Scientist: The target is a thiol peroxidase from Bacillus, or possibly one domain of it: MNSVMILGNTVELIGDKVTVGQQAPFFELVTKDLIKVNLNYYKNSIKLISVIPSINIDVCAKQTCYFNQHTSNLKNVNLITISTDLPFAQKSWCTLNNLDELVMLSDYRNLSFGQAYGVILKKIHVLTRSIFVIDSNDKVVYVEYVNELTKHPNYEAALQAVNSAR

The starting design is an 85-residue minibinder: MSIKDLSKEELEVMYELAEVDSALKMSLLRGLAEGGKASNEPIDEDKMNKLRERIRKVSEKNPDLFEDALEATERNFDLYKEARQ

A model of the two together, with the target as the first chain:
């Protein structure tokens, strides 16, 4: 049974946990502009997947901005931020913060990413904070399920994995 | 379908739905963090009924879009009601 802590309370995670070395599970998500995209859209690139509970939470917004700042100048790297926020909530946030070019994808419809990556918080349709790096051959090369939902991920380890990926 | 194909009324309804959905999720998440029932001001059935009615009126041209978003919010509303019992 996979779980996460939220301020001392254990919450079960639903879905299939991902491990380093496996083929990246397929997903189909919706952009903030209501366009469907899937894993194959990002084929042949290094994918930094930044999963957040909600863009409206301060730590999630900081996580998003931090990764954006540290990947925007990297060649062949796609930062992909994923949450179950409705696309309109994601759009509103991005416009308010002048980040309309940020890739933010919503798993709101059927939790296909959440199930495939084992990040669904039981009893709510919210994804736990997590980081995945997928290389250009769609192999998973970094996995972090953040142990305490309210804390930041290991930014240095994630970015090191991005820089080492092929 | 892109967001630019939606009318002002459709956009207003979608933004209202997104606000309700966010409020439900935040209430549920706070409940998990506190080990108990959700503590935010409740979204009651009357507010949901008004939202359902507005969606019905605007969704005739884009039914799949509105139905998918409403269904996601309805599941959160059901969980919210269960958490408050």
């Amino acid at each position: 049974m996979n779980s996460v802590m939220i301020l001392g309370n254990t919450v079960e995670l639903i879905g299939d946990k991902v491990t380093v070395g496996q083929q990246a599970p397929f997903f189909e998500l919706v952009t903030k502009d209501l366009i469907k995209v899937n894993l194959n859209y990002y084929k042949n690139s290094i994918k930094l997947i930044s999963v957040i509970p909600s863009i409206n939470i301060d730590v999630c917004a900081k996580q998003t901005c931090y990764f954006n700042q540290h990947t925007s100048n990297l060649k062949n790297v796609n930062l992909i931020t994923i949450s179950t926020d409705l696309p309109f909530a994601q759009k509103s946030w991005c416009t308010l913060n002048n980040l309309d070019e940020l890739v933010m994808l919503s798993d709101y419809r059927n939790l296909s990413f959440g199930q495939a990556y084992g990040v669904i918080l039981k009893k709510i349709h919210v994804l736990t904070r997590s980081i995945f790096v997928i290389d250009s051959n769609d192999k998973v090369v970094y996995v972090e399920y953040v142990n305490e939902l309210t804390k930041h991920p290991n930014y240095e380890a994630a970015l090191q994995a991005v820089n080492s990926a092929r | 379908m892109s967001i630019k194909d939606l009318s002002k009324e459709e956009l207003e309804v979608m933004y209202e739905l997104a606000e309700v959905d966010s409020a439900l999720k935040m209430s549920l998440l706070r409940g998990l963090a506190e080990g108990g029932k959700a503590s935010n001001e409740p979204i009651d059935e009357d507010k949901m009924n008004k939202l359902r009615e507005r969606i019905r009126k605007v969704s005739e041209k884009n039914p799949d879009l509105f139905e998918d978003a409403l269904e996601a919010t309805e599941r959160n509303f059901d969980l919210y009601k269960e958490a408050r019992q």

Where do the two meet?

Colleague: Every structure and outcome here is computed, not measured. The binder's first helix lies across a largely hydrophobic surface, from the target's Phe88 and Leu86 to its Ile124 and Ile6. The binder's third helix reaches the target's Leu34, Tyr108 and His125.

Scientist: Does the Glu34 to Val variant gain or lose affinity?

Colleague: Neither; predicted affinity is conserved. This binder loop position only grazes the target's Asn9, with either side chain. The binder's Leu32 adds a backbone hydrogen bond to Asn9, to no evident benefit, and the starting sequence remains the working design.

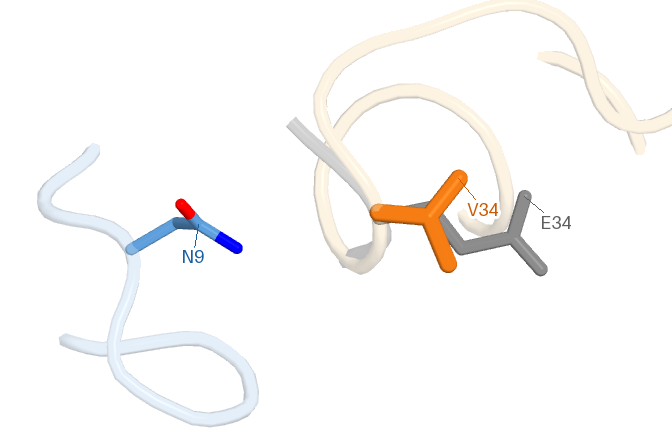
Glu34 to Val beside the target's Asn9, with the old side chain gray, the new one orange and target residues blue. In every panel, a dashed line is a polar contact in that particular model; only those that persist from model to model count as bonds in the text.

Scientist: Does Met1 to Glu strengthen the binder's hold?

Colleague: No, predicted binding stays roughly where it was. Methionine brushes the target's Asp33 and Leu34, while glutamate makes no lasting contact. The binder's Ile3 settles against Leu34, so little seems lost.

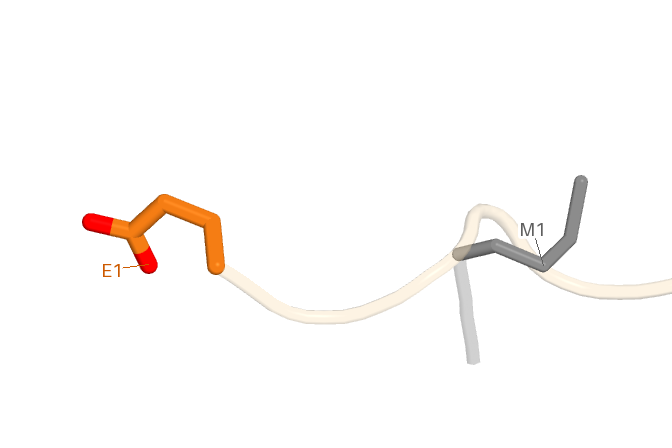
Met1 to Glu, with the old binder laid onto the new pose and no target residue near enough to draw.

Scientist: Is Leu65 to Ile a stronger binder, a weaker binder, or no change?

Colleague: No change is predicted. Both side chains rest on the target's Leu34 from the third helix. They are equally large and similarly hydrophobic, and this contact seems indifferent to their branching.

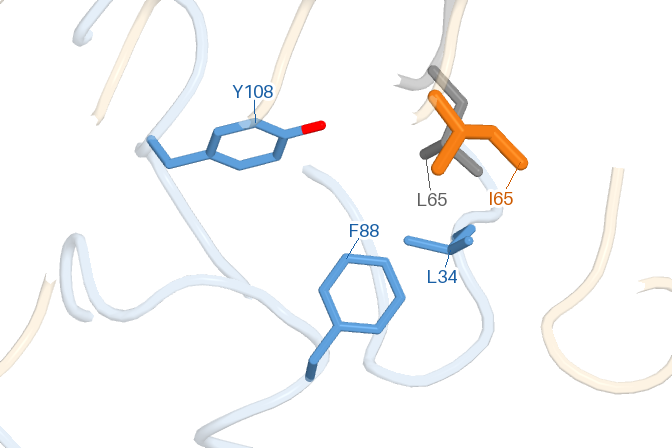
Leu65 to Ile with the target's Leu34, Phe88 and Tyr108.

Scientist: Is Lys25 to Arg a gain-of-affinity edit?

Colleague: Yes, predicted affinity improves, and this becomes the working design. From the first helix, lysine hydrogen bonds to the target's Thr84, backbone included, and lies against Thr84 and Val126. Arginine gives up Val126 but keeps the Thr84 contacts and also bonds to the backbone of the target's His125. Its broad guanidinium group can donate hydrogen bonds in several directions, which plausibly lets it bridge the two loops. Elsewhere, the binder's Leu32 gains the target's Leu121, and the binder's Ala18 leaves the target's Leu86.

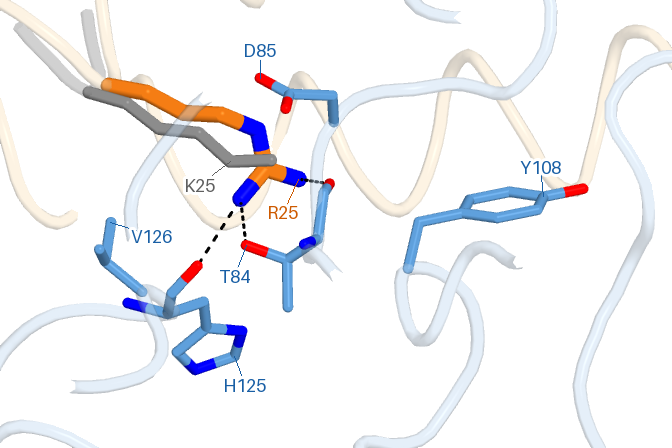
Lys25 to Arg among the target's Thr84, Asp85, Tyr108, His125 and Val126.

Scientist: If the working design acquires Asp44 to Ser, which way would binding move?

Colleague: Probably nowhere; the prediction stays flat. Neither residue makes steady contact with the target from this binder loop, and removing the charge has no apparent effect.

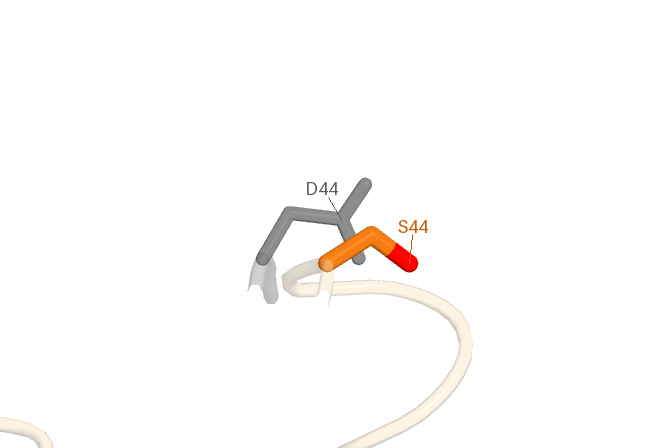
Asp44 to Ser, with no target residue close enough to be drawn.

Scientist: Does the Met14 to Ala variant lose affinity?

Colleague: No, it is predicted to gain affinity, and it replaces the working design. Methionine packs against the target's Phe88 from the first helix. Alanine still does, and now the binder's Phe66 reaches that ring too. The smaller side chain may relieve crowding, and alanine also suits a helix. Other contacts shift as well: the binder's Leu65 leaves the target's Leu34, and its Arg25 trades a hydrogen bond and packing at the target's Thr84 for contact with Val126.

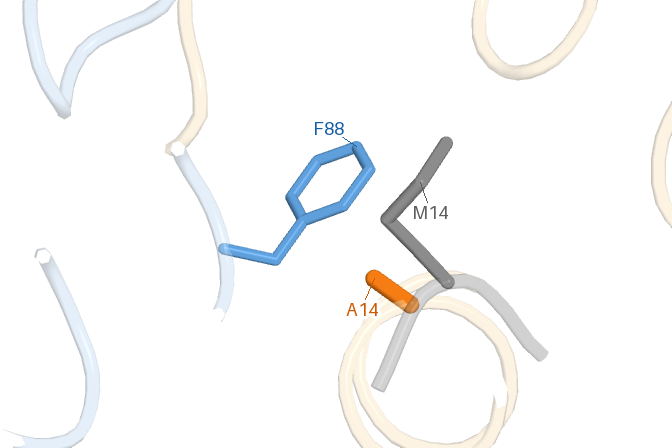
Met14 to Ala next to the target's Phe88.

Scientist: With both edits carried forward, does Leu29 to Ile gain or lose affinity?

Colleague: Neither, by the prediction. This first-helix side chain switches from the target's Ile124 to its Ile57 and Val126. The binder's Arg25 returns from Val126 to Thr84, while the binder's Leu32 and Phe66 lose Leu121 and Phe88, respectively. It looks like an even trade, and leucine stays.

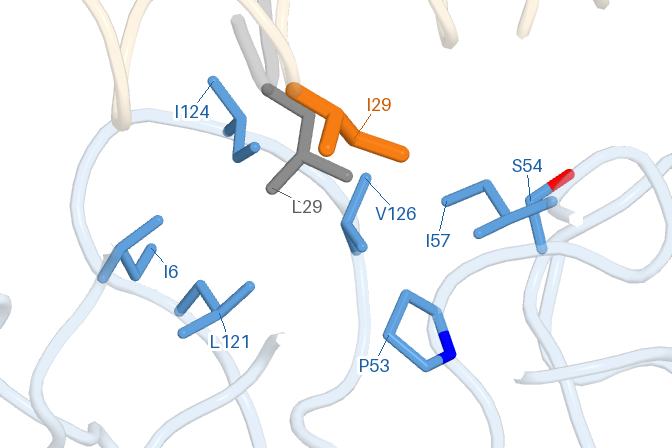
Leu29 to Ile with nearby target residues, including Ile57, Ile124 and Val126.

Scientist: Does Asp68 to Asn strengthen binding?

Colleague: No, modelled binding holds about level. On the third helix, aspartate lies against the target's Tyr108 and Arg109, whereas neutral asparagine only skims them. The binder's Arg25 leaves Val126 and hydrogen bonds to Thr84 and the Pro53 backbone of the target, and the binder's Phe66 comes off Phe88. The negative charge appears dispensable.

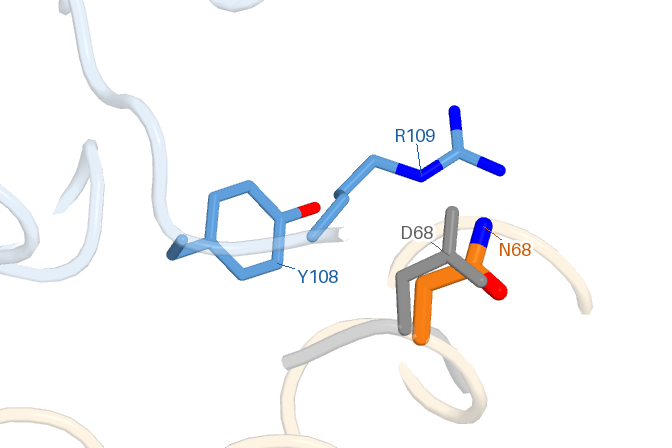
Asp68 to Asn beside the target's Tyr108 and Arg109.

Scientist: How would you sort Leu28 to Phe: stronger, weaker or no change?

Colleague: A weaker binder is predicted, so the working design keeps leucine. Both residues contact the target's Ile124 from the first helix, and the larger ring finds no new partner. A helical turn away, the binder's Arg25 loses its salt bridge and packing with the target's Asp85, along with its Val126 contact, and turns to Thr84. The ring may nudge the helix enough to disturb that pairing, though this is an inference.

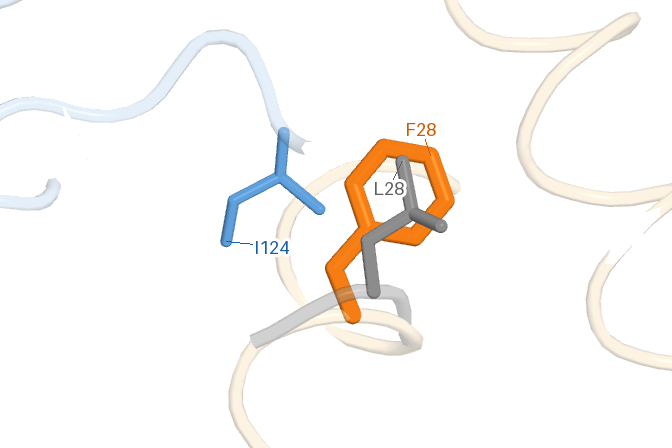
Leu28 to Phe against the target's Ile124.

Scientist: Is Asp68 to Met a gain-of-affinity edit?

Colleague: No, computed affinity is essentially unchanged. Methionine keeps contact with the target's Arg109 but not Tyr108. As with asparagine, the binder's Arg25 bonds to Thr84 and the Pro53 backbone, and its Phe66 leaves Phe88. Even a nonpolar residue seems acceptable here.

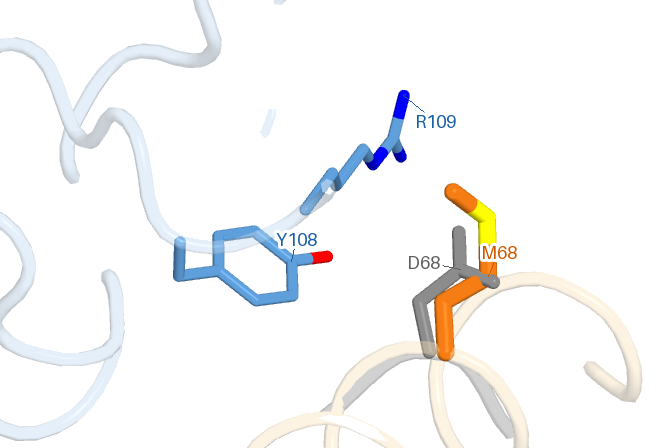
Asp68 to Met near the target's Tyr108 and Arg109.

Scientist: Suppose the working design takes Ile3 to Thr. Where does binding go?

Colleague: It is expected to stay flat. In the binder's opening loop, isoleucine touches the target's Asp33, Leu34, Phe88 and Lys91. Threonine loses Lys91, keeps the rest and adds a hydrogen bond to Asp33. That bond may offset the smaller hydrophobic surface.

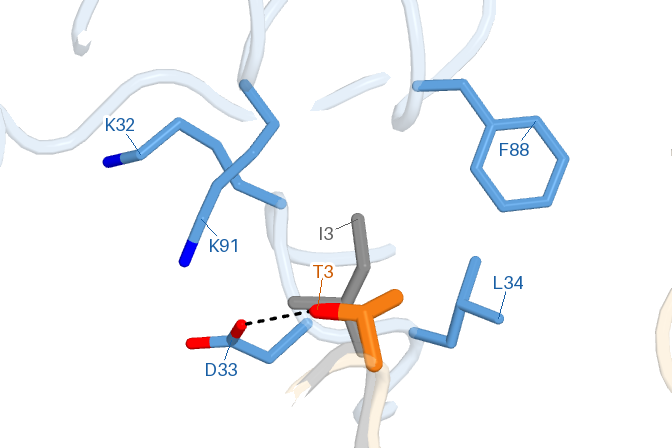
Ile3 to Thr with the target's Lys32, Asp33, Leu34, Phe88 and Lys91.

Scientist: Does the Glu34 to His variant lose affinity?

Colleague: No, predicted affinity is preserved. In the working design glutamate rests on the target's Asn9, and histidine makes only glancing contact. Together with the valine result, this suggests the side chain matters little.

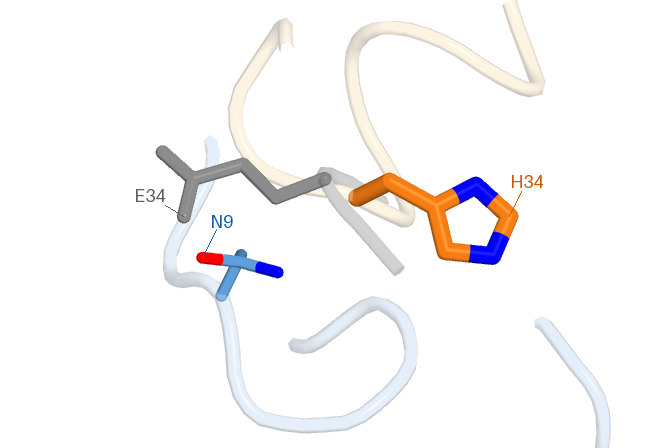
Glu34 to His beside the target's Asn9.

Scientist: What about Leu32 to Asn: a gain or a loss?

Colleague: Neither; modelled affinity is about the same. Late in the first helix, leucine nestles among the target's Ile6, Val11, Leu121 and Ile124. Asparagine retains Val11 and Ile124, and its backbone hydrogen bonds to the target's Asn9. The binder's Leu29 loses Ile124, but the binder's Met26, Asn76 and Leu79 gain contacts with the target's Ser54, His125 and Lys123, respectively. A polar group would normally be costly in such a hydrophobic patch, so those gains may compensate.

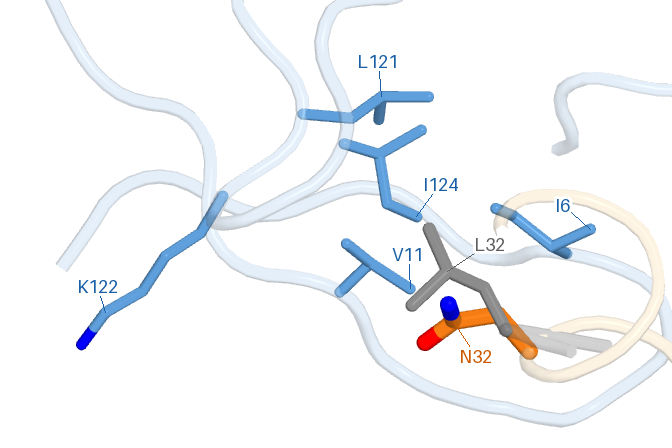
Leu32 to Asn with the target's Ile6, Val11, Leu121, Lys122 and Ile124.

Scientist: Does Leu32 to Val tighten the hold?

Colleague: No, predicted binding remains much as it was. Valine also keeps the target's Val11 and Ile124 while losing Ile6 and Leu121, this time with no gains elsewhere. So asparagine may not need compensation after all: leucine's extra reach seems to contribute little.

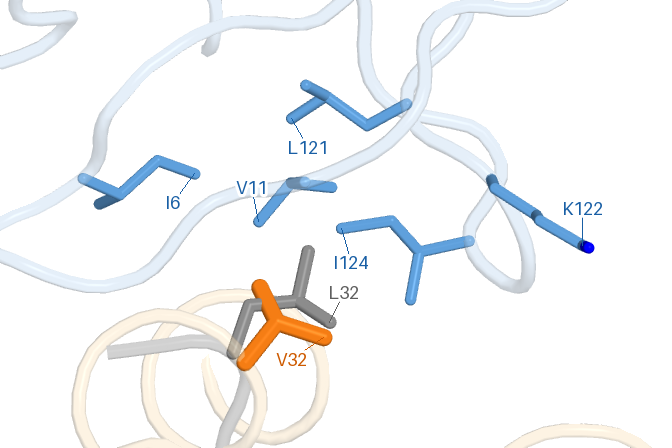
Leu32 to Val with the target's Ile6, Val11, Leu121, Lys122 and Ile124.

Scientist: Is Asp68 to Glu stronger, weaker or no change?

Colleague: The prediction is no change. The longer glutamate replaces aspartate's packing on the target's Tyr108 and Arg109 with a salt bridge to Arg109. Again the binder's Arg25 bonds to Thr84 and the Pro53 backbone, and its Phe66 leaves Phe88. The new charge pair may earn little because water competes for both partners.

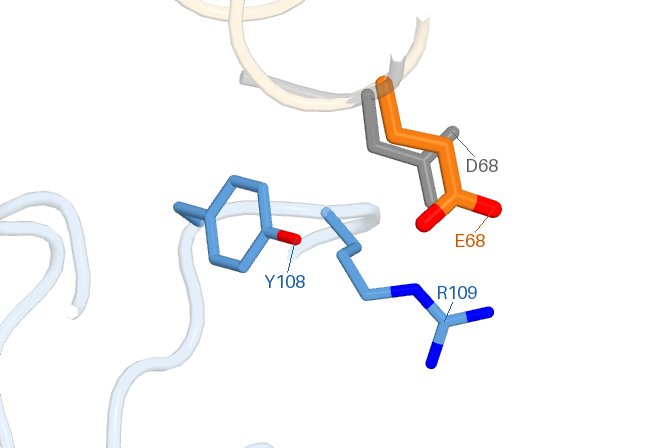
Asp68 to Glu beside the target's Tyr108 and Arg109.

Scientist: Which design comes out best overall?

Colleague: The one carrying Lys25 to Arg and Met14 to Ala. It is predicted to bind better than the start, and its interface is modelled with confidence.

Its sequence is: MSIKDLSKEELEVAYELAEVDSALRMSLLRGLAEGGKASNEPIDEDKMNKLRERIRKVSEKNPDLFEDALEATERNFDLYKEARQ

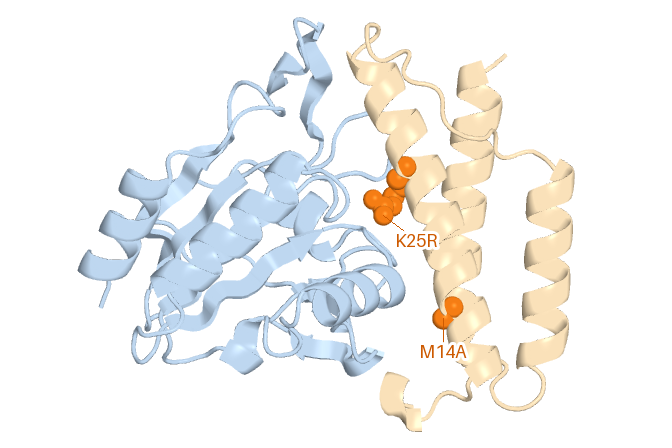
The whole final complex, with the target pale blue, the binder pale orange and the side chains that differ from the start as orange spheres.

Scientist: So what does this target want from a binder?

Colleague: The predictions favor a helix laid along its hydrophobic surface. The binder's Ala14, Leu17 and Ala18 cover the target's Phe88, Leu86 and Ala89, helped by the binder's Ile3, Phe66 and Ala69. Further along, the binder's Met26 meets the target's Ile57, and its Leu28, Leu29 and Leu32 gather around the target's Ile124. Hydrogen bonds from the binder's Ser22 and Arg75 reach the target's Asn56 and the backbone of Tyr108 and Arg109, though no variant tests them.

The clearest predicted preferences are for a small residue at binder position 14 and arginine at 25, where it can pair with the target's Asp85 or hydrogen bond around Thr84. Positions 29 and 65 accept leucine or isoleucine, and 3 and 32 tolerate smaller or polar residues. The edits at 1, 34, 44 and 68 bring no predicted gain, even with a new salt bridge at 68. What the predictions suggest avoiding is extra bulk: methionine at 14, beside the target's Phe88, and phenylalanine at 28, against its Ile124.